Student: The target is a DUF302 domain-containing protein from Pseudomonadota: MTKAQITSKTVAIRHIKIRSAKTFAQVREKFEAALPKLDAQIVEQLNKGDEQAAKAYGDAGPKLSIFLVRDHGALLQIAGGRRNAIQYEIGNPLTASKMTRHRLAAALYAPLRVVLFEDEDGRSVFEYDQPSSLFGQFDDERVTEVGRYLDAALEAALLQAAA

The starting design is a 76-residue minibinder: SLKELEERGYEAEGEIYKELAENFAEMLEADDKIEEGEDVEENAAKYAELEARVAELEAIKQYPVELLAEIWGETN

A model of the two together, with the target as the first chain:
Amino acid sequence: MTKAQITSKTVAIRHIKIRSAKTFAQVREKFEAALPKLDAQIVEQLNKGDEQAAKAYGDAGPKLSIFLVRDHGALLQIAGGRRNAIQYEIGNPLTASKMTRHRLAAALYAPLRVVLFEDEDGRSVFEYDQPSSLFGQFDDERVTEVGRYLDAALEAALLQAAA
Amino acid sequence: SLKELEERGYEAEGEIYKELAENFAEMLEADDKIEEGEDVEENAAKYAELEARVAELEAIKQYPVELLAEIWGETN
């Protein structure tokens, strides 16, 4: 009988916090206005191998889009009351393909995960893991280079919303 | 005033990250072209130029926020 095999390693990740003086509602509104939701039609075209759609999206599409929004704060109505906390999945399928074409396991971290929440002082906080520290674990510079781009692109979008 | 300098510094910080993202995006494009054999010497030179600008921007980020608007303006 064939038996599944397990291997593991510990990876050091750089965790980033951005605290804002703005309210949760202000930061959320500005962030969601700046990043469009991922268009399901483009995903369908890309999944069919439409290279012209890929080129057009790369030339004229948004650099980052919101793939998913999860309201963790609303979930807490079952455990002590609503809070302000949203988890986002953020990315770009073309950028992801620049990594996964060299290392399929990079899909574990694409799209990127970011949380926005209100802390005890009523201030807004973004928290996320630095993309290049996540993608660097694969020891492939072609993948890590994309991670460095994502470091800058993500932080720019978050700082713009937090300002 | 210091408060005004800090406010302009935060705006400049955001712009520095946007320029970093733009430079990294162009570096990825140049690398793709080099891998494809397209204008290799030209794209390698472009990559090196962009890499130098990235290093400059990273160095600017090390300054106190109240100085960022002035310093970034001098290099932009």

How does it sit?

Tutor: Every structure and effect on binding here is computed, not measured. The binder's first helix lays Glu13, Tyr17, Ala21, Phe24, Ala25 and Leu28 along a helical stretch of the target, from Glu145 to Leu159. Binder Asp32 forms salt bridges with target Lys98 and Arg101, while binder Tyr17 and second-helix Tyr47 hydrogen-bond to target Glu155 and Glu145, respectively.

Student: With that design as the parent, what do E13W, F24W, L28V and E35L do?

Tutor: They are predicted to impair binding. Trp13 keeps target Leu159 and Leu35 reaches Arg142, but Trp24 trades target Ala152 for Glu145, and the shorter Val28 loses Tyr149. No single replacement can be blamed.

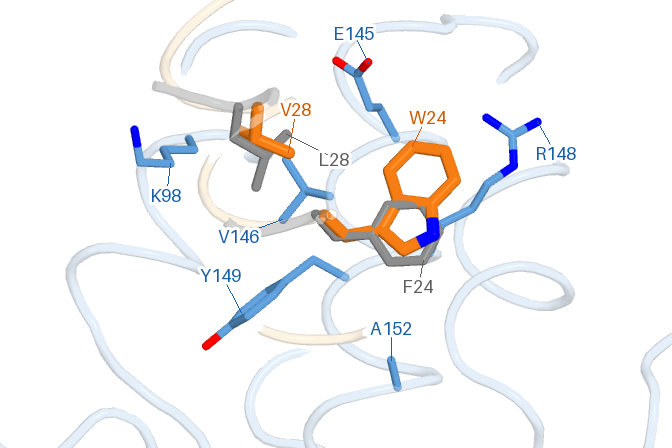
F24W and L28V, with old side chains gray, new ones orange, and target residues such as Glu145 and Tyr149 blue. Here and below, any dashes link polar atoms that lie close in one sampled model; the description keeps to bonds found in a majority of the models.

Student: What about Y17V, L20M, L28H and Y47F?

Tutor: This candidate is a far poorer predicted binder, with no reliable pose. Losing both tyrosines' hydrogen bonds and making the packed Leu28 polar may each contribute.

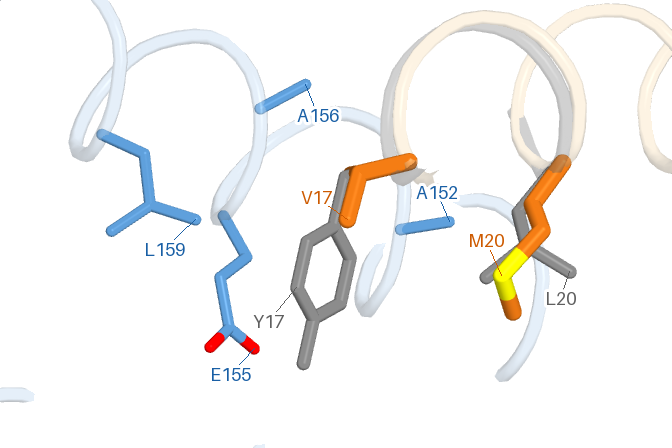
Y17V and L20M overlaid on the parent's pose, near target Ala152 and Glu155.

Student: And A25V with D32T?

Tutor: They are predicted to destabilize the complex greatly, leaving its arrangement uncertain. Neutral threonine cannot keep the salt bridges to target Lys98 and Arg101, and branched valine may fit awkwardly against target Tyr149.

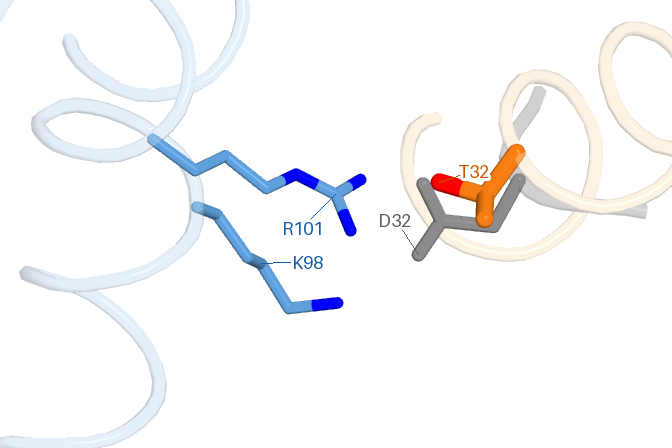
D32T overlaid on the parent's pose, beside target Lys98 and Arg101.

Student: How do D32F and Y47N fare?

Tutor: They are predicted to impair binding severely. The new contacts are unresolved, but the binder again loses Asp32's charge, and asparagine is probably too short to reach target Glu145.

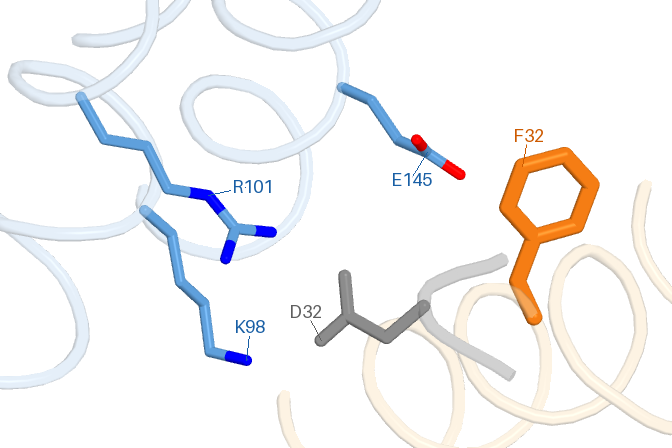
D32F overlaid on the parent's pose, with target Lys98, Arg101 and Glu145.

Student: What of A25I and M27Q?

Tutor: The candidate is a much poorer predicted binder and cannot be placed with confidence. In the parent, Ala25 rests on target Tyr149 while Met27 only grazes Glu145, so isoleucine's branching near the backbone is a plausible, unproven cause.

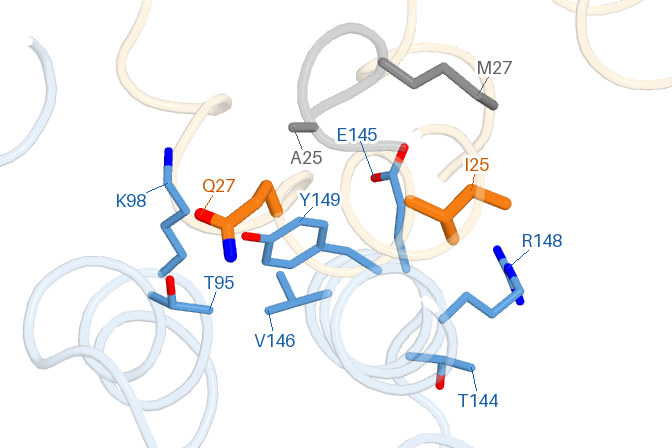
A25I and M27Q overlaid on the parent's pose, near target Glu145 and Tyr149.

Student: Does T75S matter?

Tutor: Predicted binding hardly changes. Neither side chain, at the end of the binder's second helix, holds a contact with the target.

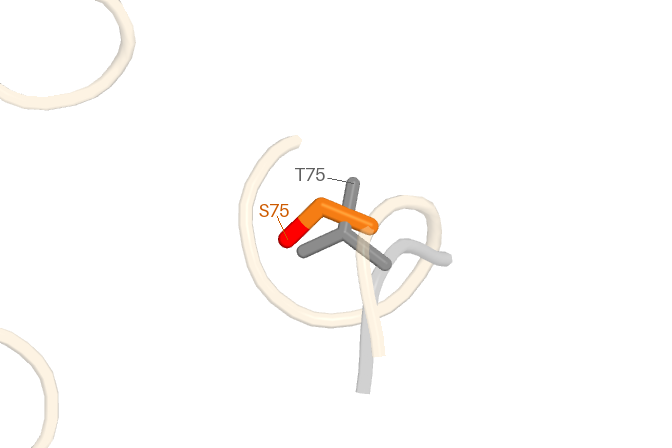
T75S, with no target residue nearby.

Student: And W72E?

Tutor: It is about as good a predicted binder as the parent, which stays. Neither residue engages the target steadily. Binder Glu6, Glu7 and Tyr10 gain polar contacts elsewhere, without evident benefit.

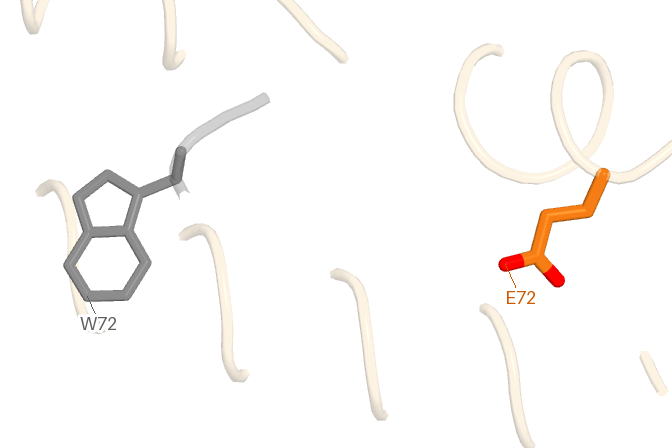
W72E, with the parent overlaid on the new pose and no target residue nearby.

Student: What do F24I and L28V do?

Tutor: They leave predicted binding about level and are not kept. Ile24 loses target Ala152 and Val28 loses target Tyr149, perhaps offset by a new salt bridge from binder Glu35 to target Arg142.

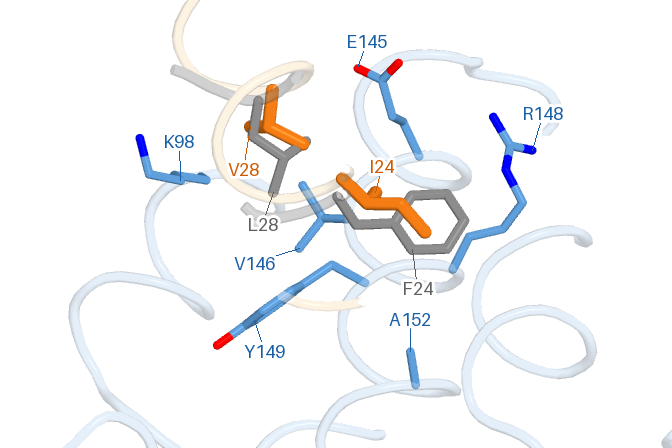
F24I and L28V beside target Val146, Arg148 and Tyr149.

Student: What about E7S, Y10F, K18A and F24Y?

Tutor: They are predicted to improve binding, and this candidate becomes the parent. Tyr10 has no lasting contact, whereas Phe10 nestles against target Ile18, Arg19, Ser20, Leu159, Ala162 and Ala163. Shedding the hydroxyl plausibly suits this largely nonpolar patch, though its effect is not isolated. Ser7 and Ala18 only brush the target, Tyr24 loses target Ala152, and binder Tyr17 loses its hydrogen bond. Binder Lys3 and Glu6 gain target Ala21 and Arg123, respectively.

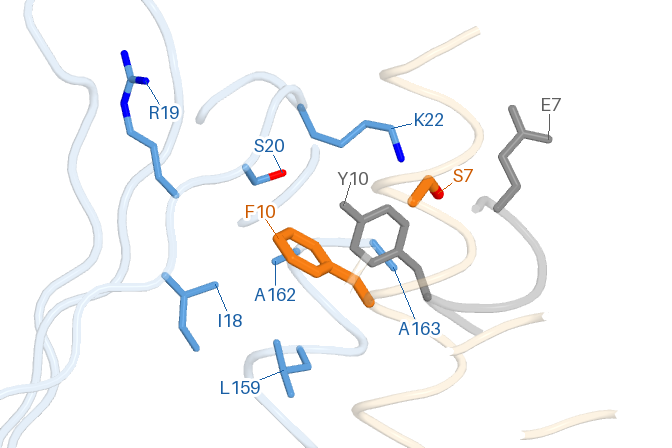
Y10F and E7S near target Ile18, Lys22, Leu159 and Ala163.

Student: How about E6Q, G14A and L28F?

Tutor: They are predicted to destabilize the complex. Ala14 adds packing and Phe28 keeps leucine's partners, but Gln6 gives up the salt bridge to target Arg123. Binder Phe10 and Ala25 also lose contacts, so the added bulk may shift the helix.

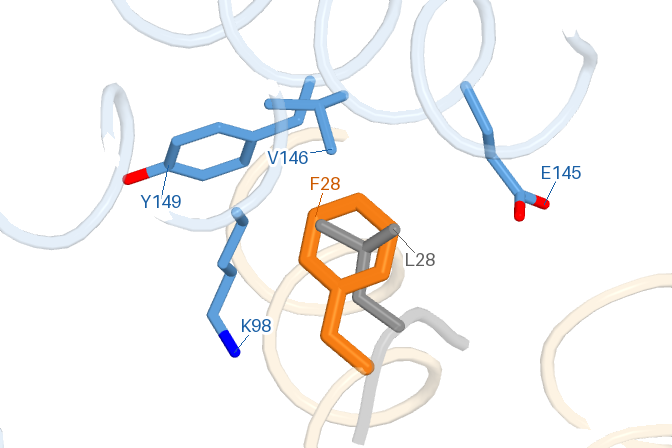
L28F against target Glu145, Val146 and Tyr149.

Student: And Y17Q alone?

Tutor: It gives a better predicted binder and is carried forward. Gln17 lets go of target Leu159 but keeps Ala152, Glu155 and Ala156, and restores the hydrogen bond to Glu155. A slim, flexible amide may meet that carboxylate more easily than a ring can.

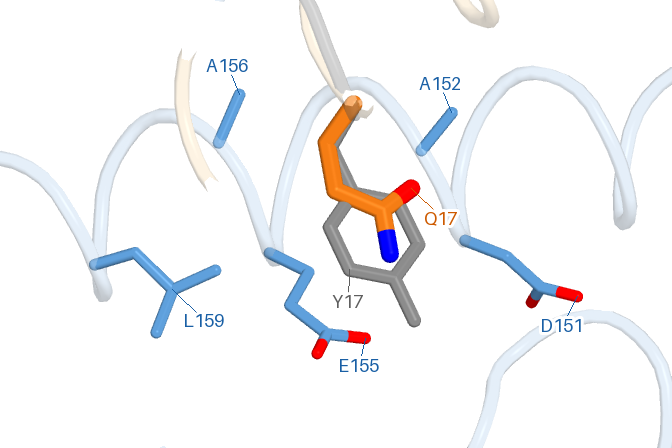
Y17Q beside target Ala152, Glu155 and Ala156.

Student: What do G14W and Q17H do?

Tutor: The pair is predicted to impair binding. Trp14 gains packing against target Ala156, Leu159 and Gln160, but His17 lacks the hydrogen bond, and binder Lys3, Glu6 and Phe10 lose contacts. The large indole may wedge that end away.

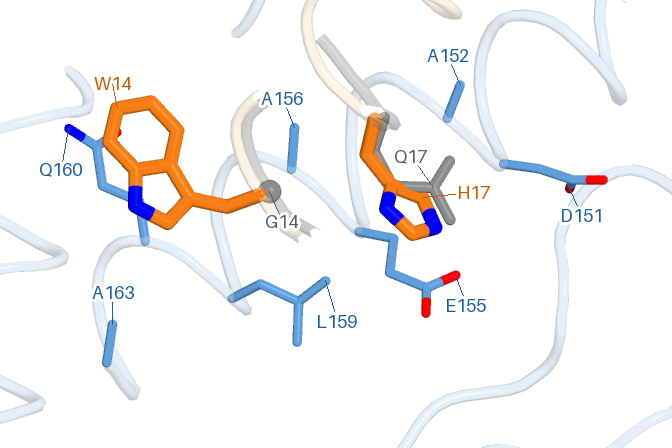
G14W and Q17H near target Glu155, Leu159 and Gln160.

Student: And Q17R with L28R?

Tutor: They are predicted to destabilize the complex badly, and no dependable pose emerges. Long, charged side chains probably fit poorly where Gln17 meets target Ala152 and Ala156, and Leu28 meets target Val146 and Tyr149.

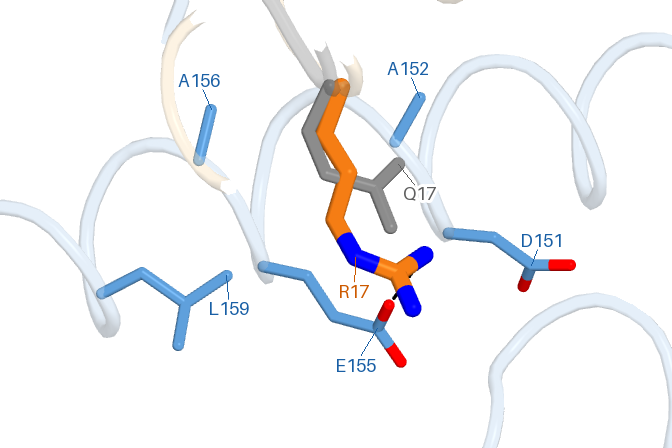
Q17R with target Ala152, Glu155 and Ala156.

Student: What of E6S and Q17M?

Tutor: That candidate is a poorer predicted binder. Met17 keeps glutamine's neighbours without the hydrogen bond, and Ser6 loses the salt bridge to target Arg123. Either loss could matter, as could reduced packing by binder Lys3 and Phe10.

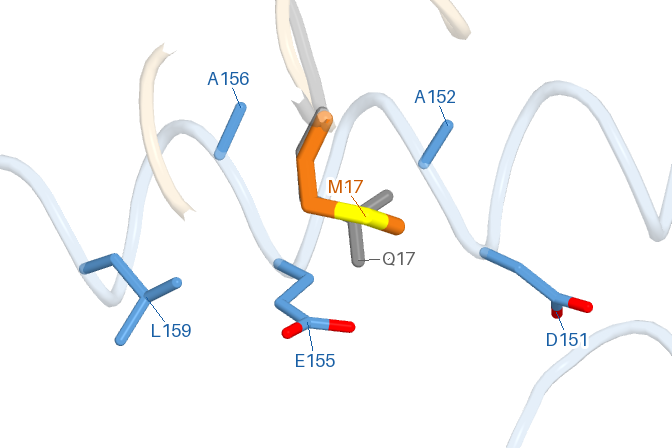
Q17M beside target Ala152, Glu155 and Ala156.

Student: How do E13L and A25E fare?

Tutor: They are predicted to stabilize the complex, and both are kept. Leu13 still touches target Leu159 but no longer puts a negative charge near target Glu155. Glu25 retains target Tyr149 and adds a salt bridge to target Lys63, so this position can take something larger than alanine. Either replacement may supply the gain.

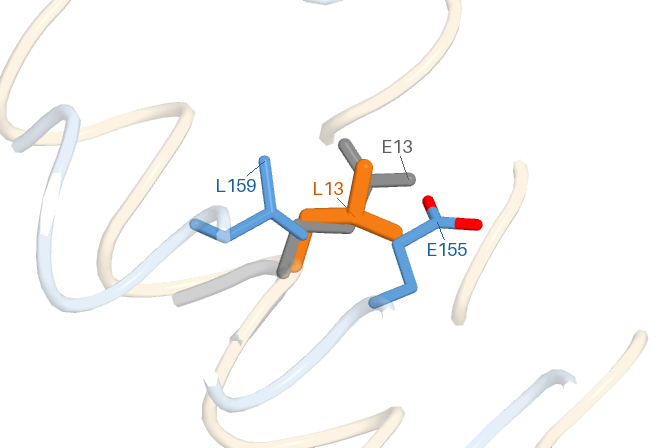
E13L beside target Glu155 and Leu159.

Student: What about K3A, E6Q and W72E?

Tutor: Together they are predicted to improve binding, giving a new parent. Gln6 loses the salt bridge to target Arg123 but keeps a hydrogen bond to the target's backbone at Ala21, adds one at Arg19, and lies against Ser20. Its amide can donate as well as accept hydrogen bonds, which may help. Ala3 loses lysine's packing and Glu72 remains peripheral, but credit cannot be separated.

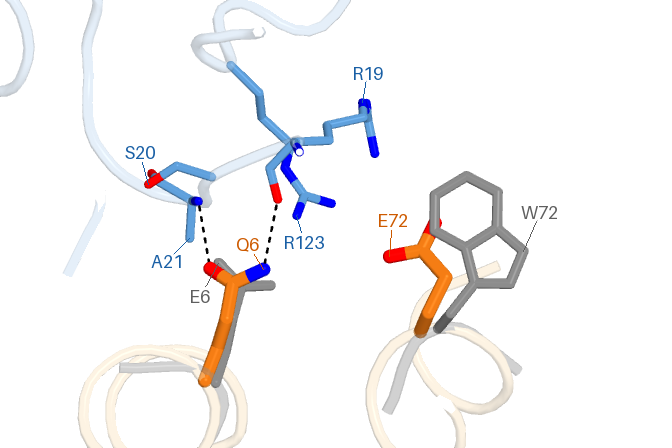
E6Q and W72E with target Arg19, Ser20, Ala21 and Arg123.

Student: And G14A by itself?

Tutor: Predicted binding is essentially unchanged, so the parent stays. The methyl firms up glycine's glancing contact with target Ala156 and Leu159, to no clear advantage.

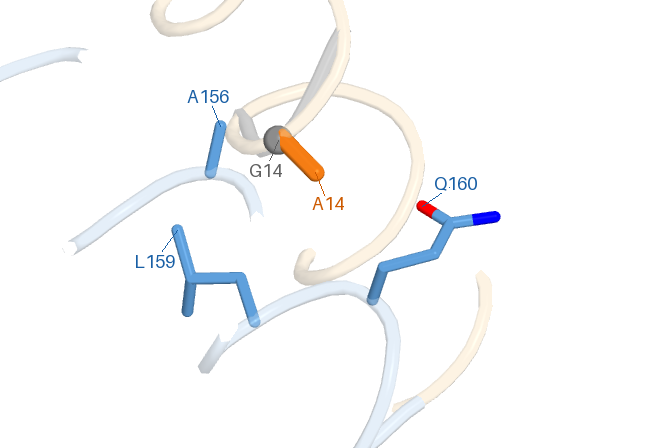
G14A facing target Ala156, Leu159 and Gln160.

Student: What do D31K and E58D do?

Tutor: The complex is predicted to be about equally stable, and neither is kept. Lys31 turns a like-charge pairing with target Glu145 into a salt bridge, while binder position 58 stays uninvolved. The contacts do not explain the lack of gain.

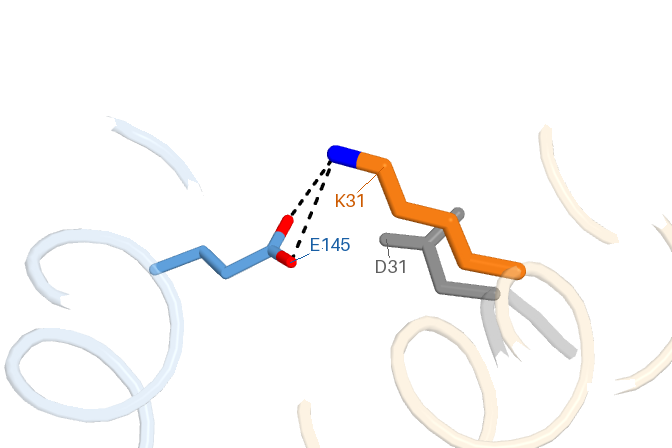
D31K beside target Glu145.

Student: And L20I?

Tutor: It is a comparable predicted binder and is not adopted. Isoleucine settles against target Ala152, which leucine only skims, but that small contact appears to add little.

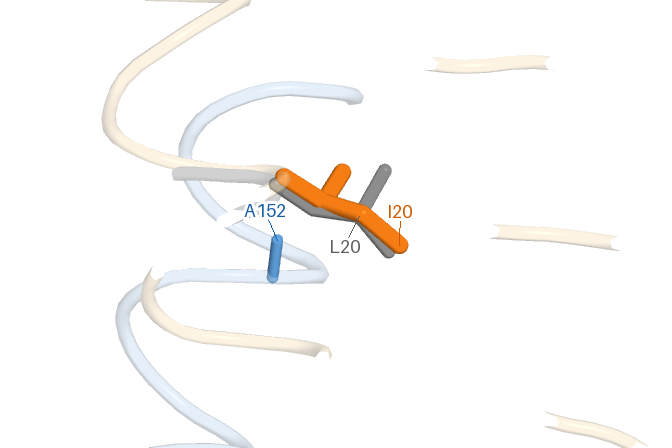
L20I beside target Ala152.

Student: Which design is best overall?

Tutor: The one carrying K3A, E6Q, E7S, Y10F, E13L, Y17Q, K18A, F24Y, A25E and W72E, a far better predicted binder than the start, with a confidently modelled interface: SLAELQSRGFEALGEIQAELAENYEEMLEADDKIEEGEDVEENAAKYAELEARVAELEAIKQYPVELLAEIEGETN

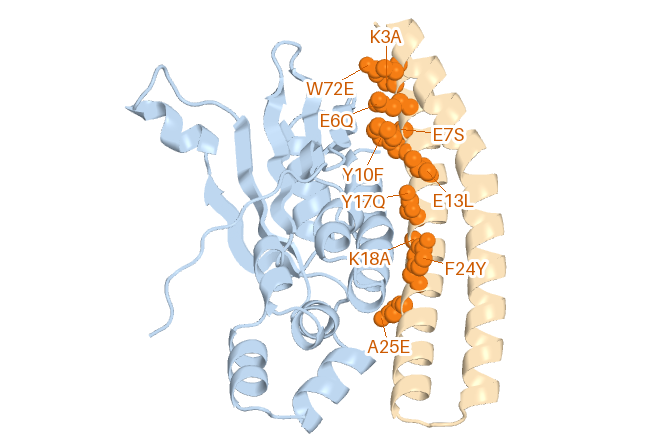
The final complex, with the target pale blue, the binder pale orange and changed side chains as orange spheres.

Student: So what does this target want from a binder?

Tutor: The predictions favor a helix with a nonpolar stripe: Phe10 in the patch around target Ile18 and Leu159, Leu13 on target Leu159, and binder Ala21, Tyr24 and Leu28 around target Tyr149. Alongside it they favor glutamines at binder positions 6 and 17, bonding to the target's backbone and Glu155, acids at 25 and 32 facing target Lys63 and Arg101, and Tyr47 reaching target Glu145.

They disfavor candidates with valine or isoleucine at binder position 25, no acid at 32, histidine or arginine at 28, or tryptophan at 14. Those warnings are tentative, because each comes from combined replacements; only Gln17's benefit is isolated. Extra contacts alone, as at positions 14, 20 and 31, need not improve predicted binding.